# Reading a nanobody interface on a thioredoxin-like domain, substitution by substitution

The residue to look at here is an arginine. It sits on a target helix with glutamates further along on either side, so one patch offers both charges, with greasy strand and loop residues close by. The target is a thioredoxin-like fold domain-containing protein from the Terrabacteria group, and the binder is a nanobody. Everything below about structure or binding is a computer's prediction; nothing has been measured.

Target sequence: MGLFGKKKETIQVGMSAPEVSDARVKILGPGCRKCQALEASVTRALAEMGSAEPIEHVTDYAQIAAYSVMSTPALVIDGAVVSSGTVLDVEEVKTLLRQKLQAPK

Starting binder sequence: QVQLVESGGGSVQAGGSLRLSCAASGQLSNFEVLGWFRQAPGKEREGVAALFLDDGSTYYADSVKGRFTVSLDNAKNTVYLQMNSLKPEDTALYYCAAKPPSFGSRRSSGNYDYWGQGTQVTVSA

Backbone model:
Amino acid sequence: MGLFGKKKETIQVGMSAPEVSDARVKILGPGCRKCQALEASVTRALAEMGSAEPIEHVTDYAQIAAYSVMSTPALVIDGAVVSSGTVLDVEEVKTLLRQKLQAPK
Amino acid sequence: QVQLVESGGGSVQAGGSLRLSCAASGQLSNFEVLGWFRQAPGKEREGVAALFLDDGSTYYADSVKGRFTVSLDNAKNTVYLQMNSLKPEDTALYYCAAKPPSFGSRRSSGNYDYWGQGTQVTVSA
Repeated sequence: MGLFGKKKETIQVGMSAPEVSDARVKILGPGCRKCQALEASVTRALAEMGSAEPIEHVTDYAQIAAYSVMSTPALVIDGAVVSSGTVLDVEEVKTLLRQKLQAPK
Repeated sequence: QVQLVESGGGSVQAGGSLRLSCAASGQLSNFEVLGWFRQAPGKEREGVAALFLDDGSTYYADSVKGRFTVSLDNAKNTVYLQMNSLKPEDTALYYCAAKPPSFGSRRSSGNYDYWGQGTQVTVSA
């Protein structure tokens, strides 16, 4: 069945989010409370910068190990581990995002 | 699947007011962030306002602070953007967007997953 026969064209924006494997901003961790707190700080920081930049959550332990972090949660920006083992506050995250993100992609 | 539909756009003269509405087919109170974005011709889309549902706090871009107010009416399942003292530079296509919670999700990414089609706001000098 091809798309040509379908008139059910709705806004499909919501189908793009969780499959982004190239996200510039990543949180490494299995989903613990500290991981959730860091996610909240990053979410608020991006919103306060007017950004819809996606956040990739890396929860698989084998994938996390590839970053050579000693503890979780960890924040990765453009491939660099910028924090590990701590929950950054919103202003600390904004500072790191400004330093590491040179232009929107 | 949640669908978001904006309304309330139009043309006004500078100094005027408009209220944008974003009605949802699903419970908006279940999201982490409800946001308003805008995109002017030849410019990148930018965040204008956000409502954080964990504590009810709000954020506004510096260019709209004191002029715009975001709010949520849970009974009507609608998020609003009240825009006062409009300026020609506020001319843009305005989108509402919703970011679901990442907590407990099997998804690997937190993103604004749901976007409306946009409503045009035009402010003439």

That arginine is Arg44, and the glutamates are Glu39 and Glu48. Ile27, Ala47, Ala52, Ile55 and His57 supply much of the less polar surface. Each mutant is compared with the incumbent, meaning the best design so far.

## Phenylalanine 52 to serine, with tyrosine 59 to arginine

Both positions are in the binder's CDR2. The incumbent is the starting design, and the model can't place it on the target with any certainty, so nobody can say what Phe52 or Tyr59 touches. In the Ser52/Arg59 variant, the binder's hold on the target is predicted to be weaker, and the incumbent stays. The mutant isn't placed reliably either, so the contacts don't explain the drop, and the two substitutions can't be separated.

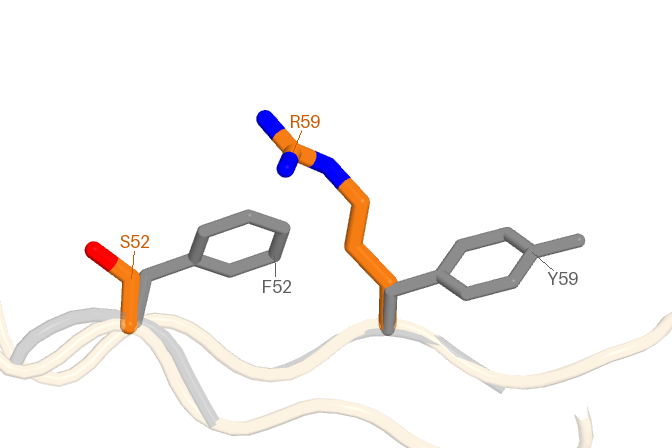
Phenylalanine 52 to serine and tyrosine 59 to arginine, old side chains gray and new ones orange, with the old binder laid onto the new pose and no target residue (blue) close enough to be drawn. These views use one predicted model apiece and draw its polar contacts as dashes; the text follows the consensus of the predictions, so the two can differ.

## Aspartate 113 to serine

Asp113 is in CDR3, and its partners in the incumbent are just as unclear. The Ser113 variant's affinity for the target is predicted to be maintained, at about the same level. It isn't carried forward. Serine removes a negative charge, but without a trustworthy placement there is no contact to tie that to.

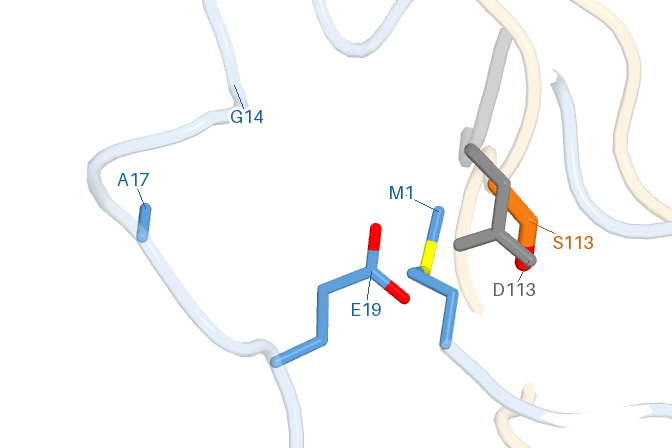
Aspartate 113 to serine, with target residues Met1, Gly14, Ala17 and Glu19 drawn.

## Lysine 99 to glutamate, with asparagine 111 to glutamine

These are two more CDR3 positions with no dependable contacts in the incumbent. Relative to it, the pair is predicted to be detrimental to binding the target, so the incumbent stays. The new side chains have no settled partners. One possible reason is charge: Glu99 swaps a positive side chain for a negative one, and this site already has several glutamates. The glutamine could matter too.

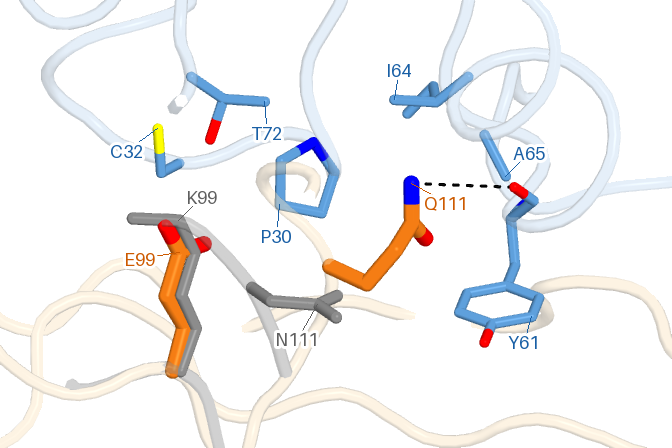
Asparagine 111 to glutamine and lysine 99 to glutamate, with the old binder laid onto the new pose and target residues Pro30, Cys32, Tyr61, Ile64, Ala65 and Thr72 drawn.

## Phenylalanine 52 to isoleucine

Here CDR2 position 52 changes alone, still from an incumbent whose contacts can't be read. What isoleucine 52 produces, where the target is concerned, is predicted to be weaker binding, and the incumbent stays. Isoleucine is greasy but smaller and has no ring, so greasiness alone may not be enough. With no reliable pose, that remains a guess.

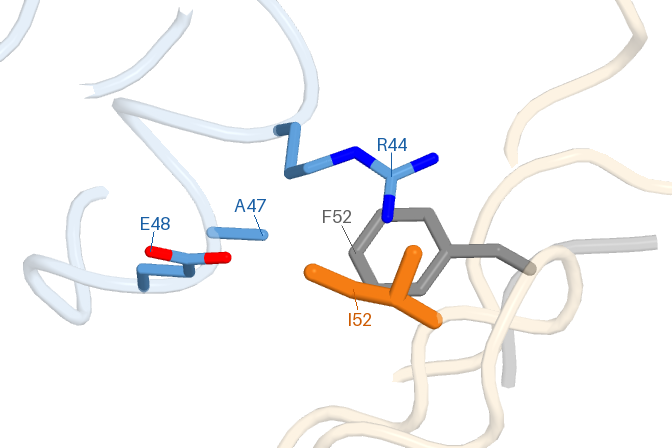
Phenylalanine 52 to isoleucine, with target residues Arg44, Ala47 and Glu48 drawn.

## Glycine 104 to serine

Gly104 sits in CDR3, again with no readable contacts. In the Ser104 variant, the binder's hold on the target is predicted to be stronger, and this mutant becomes the incumbent. Ser104 itself has no lasting contact with the target, yet the binder now has a pose worth reading. The contacts don't show how the serine helps; an indirect effect on the loop is possible.

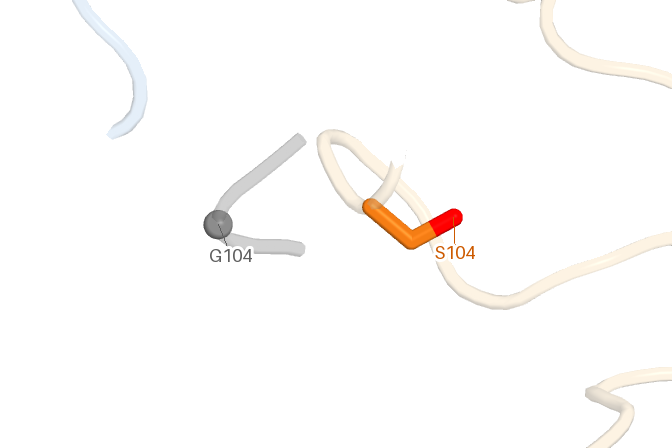
Glycine 104 to serine, with the old binder laid onto the new pose and no target residue close enough to be drawn.

## Phenylalanine 52 to tyrosine, with tyrosine 114 to phenylalanine

Now we can see what Phe52 does in the incumbent: it lies against the target's Arg44 and Ala47. Tyr114, in CDR3, has no lasting contact. The Tyr52/Phe114 variant's affinity for the target is predicted to decrease sharply, and the incumbent stays. The reliable pose is gone. Tyrosine adds a polar hydroxyl to a ring that was resting on a partly greasy patch, which may be unwelcome, but the change at 114 came along with it.

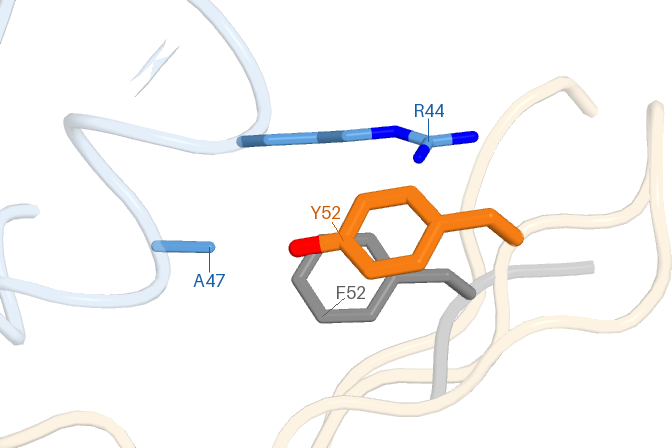
Phenylalanine 52 to tyrosine, with target residues Arg44 and Ala47 drawn.

## Tyrosine 59 to histidine, with serine 102 to glycine

In the incumbent, CDR2's Tyr59 rests on the target's Ala47 and Glu48 and its side chain hydrogen-bonds to the backbone of Glu48. CDR3's Ser102 hydrogen-bonds to Glu39 and leans on it. Relative to the incumbent, the pair is predicted to be strongly beneficial for binding the target, and it becomes the new incumbent.

His59 keeps the hydrogen bond and its contact with Glu48 but leaves Ala47, while Gly102 only grazes Glu39 and His57. Elsewhere, the binder's Glu32 comes to rest on Thr43, Lys99 hydrogen-bonds to Thr43, and Phe103 reaches Ile27; Asn111 loses its hydrogen bond to the backbone of Glu53. The smaller glycine may let the loop settle differently, though nothing here splits the credit.

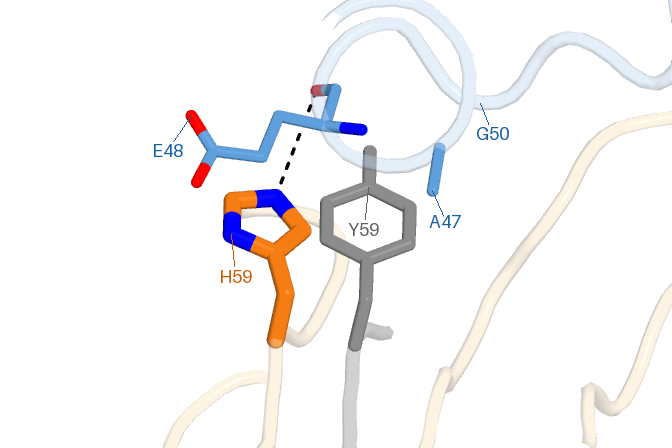
Tyrosine 59 to histidine, with target residues Ala47, Glu48 and Gly50 drawn.

## Aspartate 113 to serine, on the new incumbent

This is the same CDR3 substitution as before, in a changed background. Asp113 has no steady partner on the target. What serine 113 produces, where the target is concerned, is predicted to be weaker binding this time, and the incumbent stays. Ser113 has no steady partner either. The visible loss is Lys99's hydrogen bond to Thr43, so the effect may be indirect.

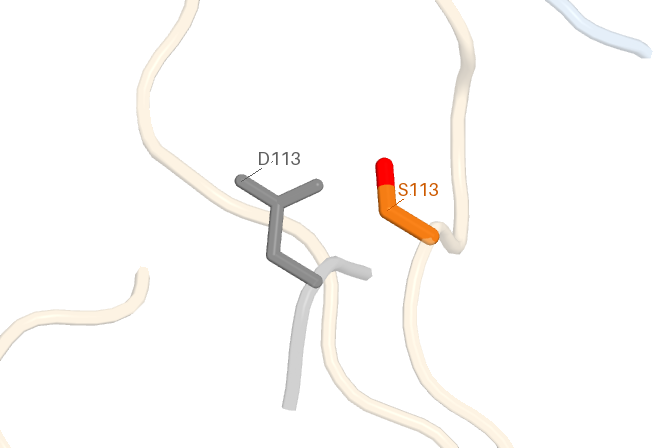
Aspartate 113 to serine, with no target residue close enough to be drawn.

## Phenylalanine 52 to tryptophan, with serine 57 to alanine

Both residues are in CDR2 and both meet Arg44: Phe52 lies on it and on Ala47, and Ser57 hydrogen-bonds to it. In the Trp52/Ala57 variant, the binder's hold on the target is predicted to be far weaker, so the incumbent stays. The pose is no longer dependable. Tryptophan is bulkier than phenylalanine and alanine can't make serine's side-chain hydrogen bond, so either substitution could be responsible.

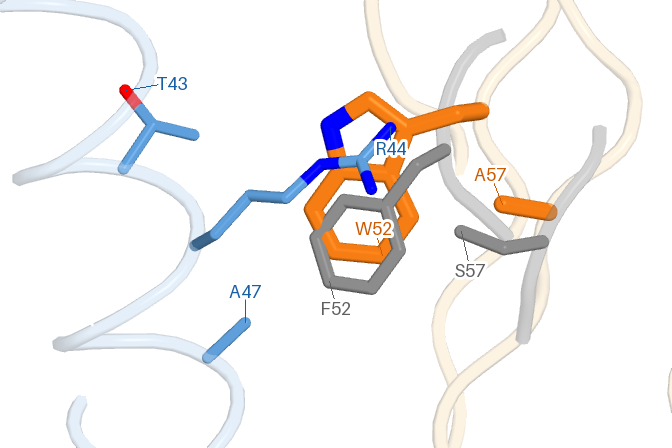
Phenylalanine 52 to tryptophan and serine 57 to alanine, with target residues Thr43, Arg44 and Ala47 drawn.

## Aspartate 54 to glutamate, with arginine 107 to histidine

CDR2's Asp54 forms a salt bridge with Arg44, while CDR3's Arg107 brushes Ser16, Ala17 and Pro18. The Glu54/His107 variant's affinity for the target is predicted to be maintained, and the incumbent stays. Neither new side chain finds a steady partner, and a backbone hydrogen bond between Gly110 and Ile55 disappears. Asp55, next door, also bridges to Arg44, which may cushion the loss.

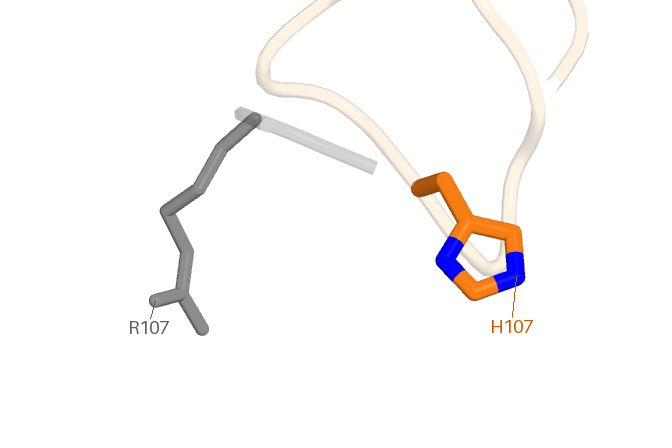
Arginine 107 to histidine, with the old binder laid onto the new pose and no target residue close enough to be drawn.

## Aspartate 55 to leucine

Asp55 is the other CDR2 acid in a salt bridge with Arg44. Relative to the incumbent, leucine 55 is predicted to be strongly detrimental to binding the target, and the incumbent stays. Leu55 merely skims Arg44, and Glu32 and Lys99 both lose their contacts with Thr43. The likely reason is simple: leucine has no charge to pair with an arginine.

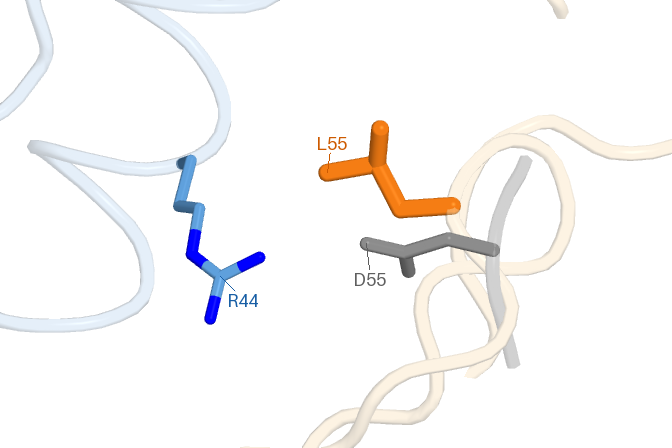
Aspartate 55 to leucine, with target residue Arg44 drawn.

## Arginine 107 to tyrosine, with serine 108 to valine

These CDR3 neighbours do little in the incumbent: Arg107 brushes Ser16, Ala17 and Pro18, and Ser108 brushes His57. What the pair produces, where the target is concerned, is predicted to be tighter binding, and it becomes the incumbent. Neither new residue holds a steady contact. Instead the pose shifts: Asn111 now rests on Ile55 and hydrogen-bonds to its backbone, while Gly110's backbone bond to Ile55 is lost. The benefit looks indirect, and it can't be assigned to either substitution.

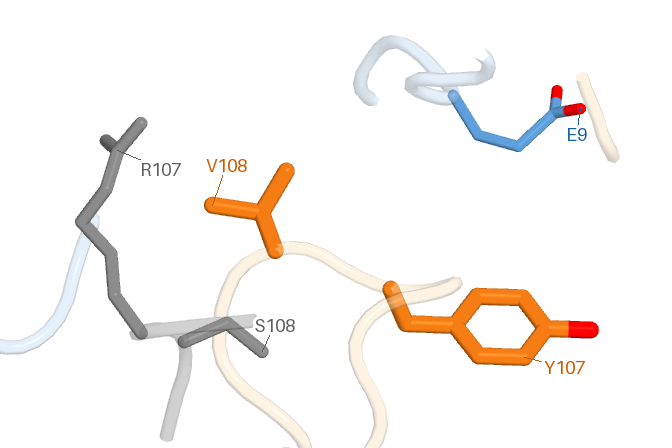
Arginine 107 to tyrosine and serine 108 to valine, with the old binder laid onto the new pose and target residue Glu9 drawn.

## Glycine 110 to serine

Gly110, in CDR3, lightly touches Glu39 and His57. In the Ser110 variant, the binder's hold on the target is predicted to be far weaker, and the incumbent stays. The reliable pose vanishes. Serine is small, but it is still larger than glycine, and there may be no room for it here.

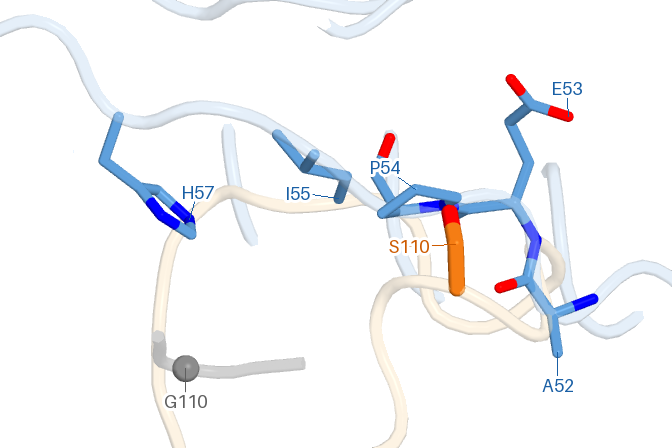
Glycine 110 to serine, with the variant laid onto the earlier design's pose and target residues Ala52, Glu53, Pro54, Ile55 and His57 drawn.

## Glycine 102 to threonine, with aspartate 113 to histidine

Both are in CDR3. Gly102 grazes Glu39 and His57, and Asp113 grazes Ile11 and Ala17. The Thr102/His113 variant's affinity for the target is predicted to decrease sharply, and the incumbent stays.

Locally the mutant looks richer: Thr102 hydrogen-bonds to Glu39 and rests on it and His57, and His113 rests on Ser16. But the pose shifts, and Lys99 loses Thr43, Phe103 loses Ile27, and Ser109's backbone loses its hydrogen bond to His57. The added bulk at 102 may disturb the loop, though His113 is equally suspect.

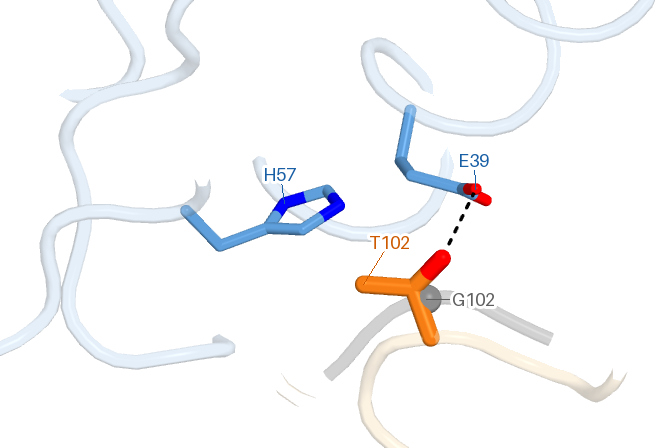
Glycine 102 to threonine, with target residues Glu39 and His57 drawn.

## Glutamate 32 to tyrosine, with glycine 102 to isoleucine

CDR1's Glu32 rests on Thr43 but sits near Glu39, a like charge. Gly102 is still only grazing Glu39 and His57. Relative to the incumbent, this pair is predicted to be strongly detrimental to binding the target, and the incumbent stays. Tyr32 rests on Ala40 and Thr43, and Ile102 on Glu39, yet Lys99 loses its hydrogen bond to Thr43 and Phe103 loses Ile27 and Thr59. Bulk at 102 is again a plausible culprit, but not an isolated one.

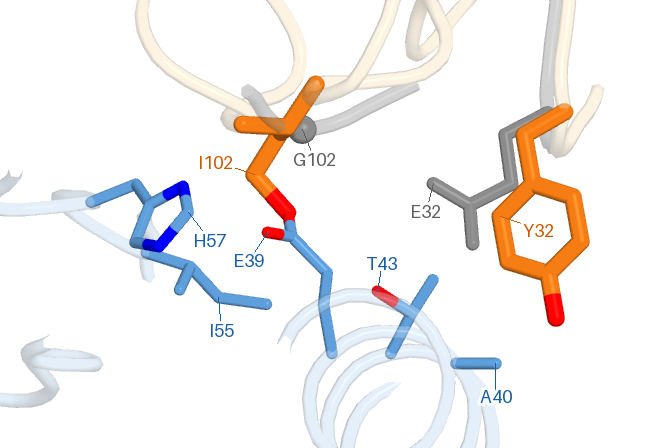
Glutamate 32 to tyrosine and glycine 102 to isoleucine, with target residues Glu39, Ala40, Thr43, Ile55 and His57 drawn.

## Serine 109 to tryptophan, with tyrosine 112 to valine

In CDR3, Ser109's backbone hydrogen-bonds to His57, and Tyr112 lies against Ala52. What the pair produces, where the target is concerned, is predicted to be much weaker binding, and the incumbent stays. No dependable pose survives. Tryptophan is far bulkier than serine, and valine gives up tyrosine's ring; either could hurt.

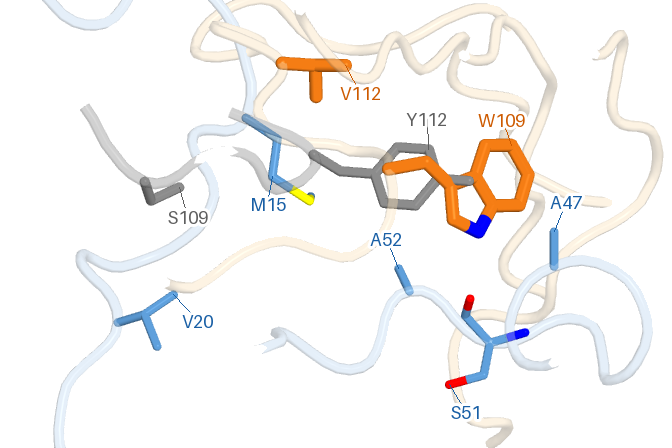
Serine 109 to tryptophan and tyrosine 112 to valine, with target residues Met15, Val20, Ala47, Ser51 and Ala52 drawn.

## The overall best design

The overall best is the incumbent carrying Ser104, His59, Gly102, Tyr107 and Val108. It is predicted to bind far better than the starting design, with a confidently modelled interface.

Final binder sequence: QVQLVESGGGSVQAGGSLRLSCAASGQLSNFEVLGWFRQAPGKEREGVAALFLDDGSTHYADSVKGRFTVSLDNAKNTVYLQMNSLKPEDTALYYCAAKPPGFSSRYVSGNYDYWGQGTQVTVSA

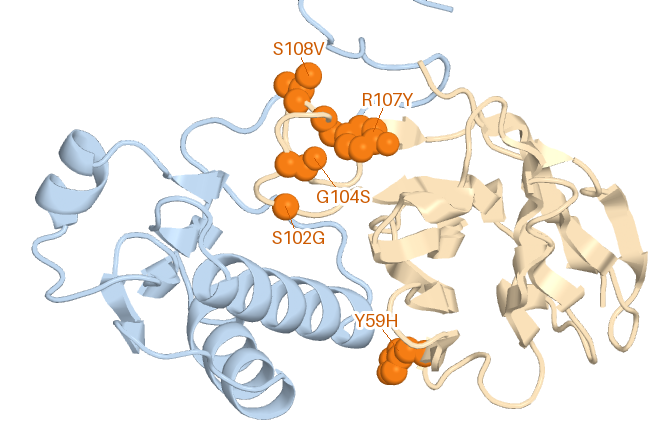
The whole final complex, target pale blue and binder pale orange, with the side chains that differ from the start shown as orange spheres.

## What this target wants from a binder

The predictions favor acids facing Arg44. Asp55 is the clearer case, since leucine there fails on its own; Asp54 seems more forgiving, as glutamate is tolerated alongside a change at 107. Ser57 adds a hydrogen bond to the same arginine.

Position 52 favors phenylalanine. Isoleucine alone does worse, and serine, tyrosine and tryptophan all do worse in pairs, so both size and polarity may matter. At 59, histidine is part of a strongly favorable pair and arginine part of an unfavorable one.

In CDR3, Phe103 is the broad greasy anchor, touching Ile27, Gly31, Cys35, Gln36, Glu39, His57 and Thr59. Lys99 suits Glu39 and Thr43, so a negative charge there looks risky. Asn111 serves Val20, Pro54 and Ile55, and Tyr112 serves Ala52.

Keep glycine at 110, where serine alone is costly. Glycine at 102 is also favored, though threonine and isoleucine were only seen with partners. Leave Asp113 alone: serine is neutral in one background and worse in another. Finally, don't judge a substitution by its own contacts only. Ser104 helps without a steady one, and Thr102 gains several in a mutant that does much worse.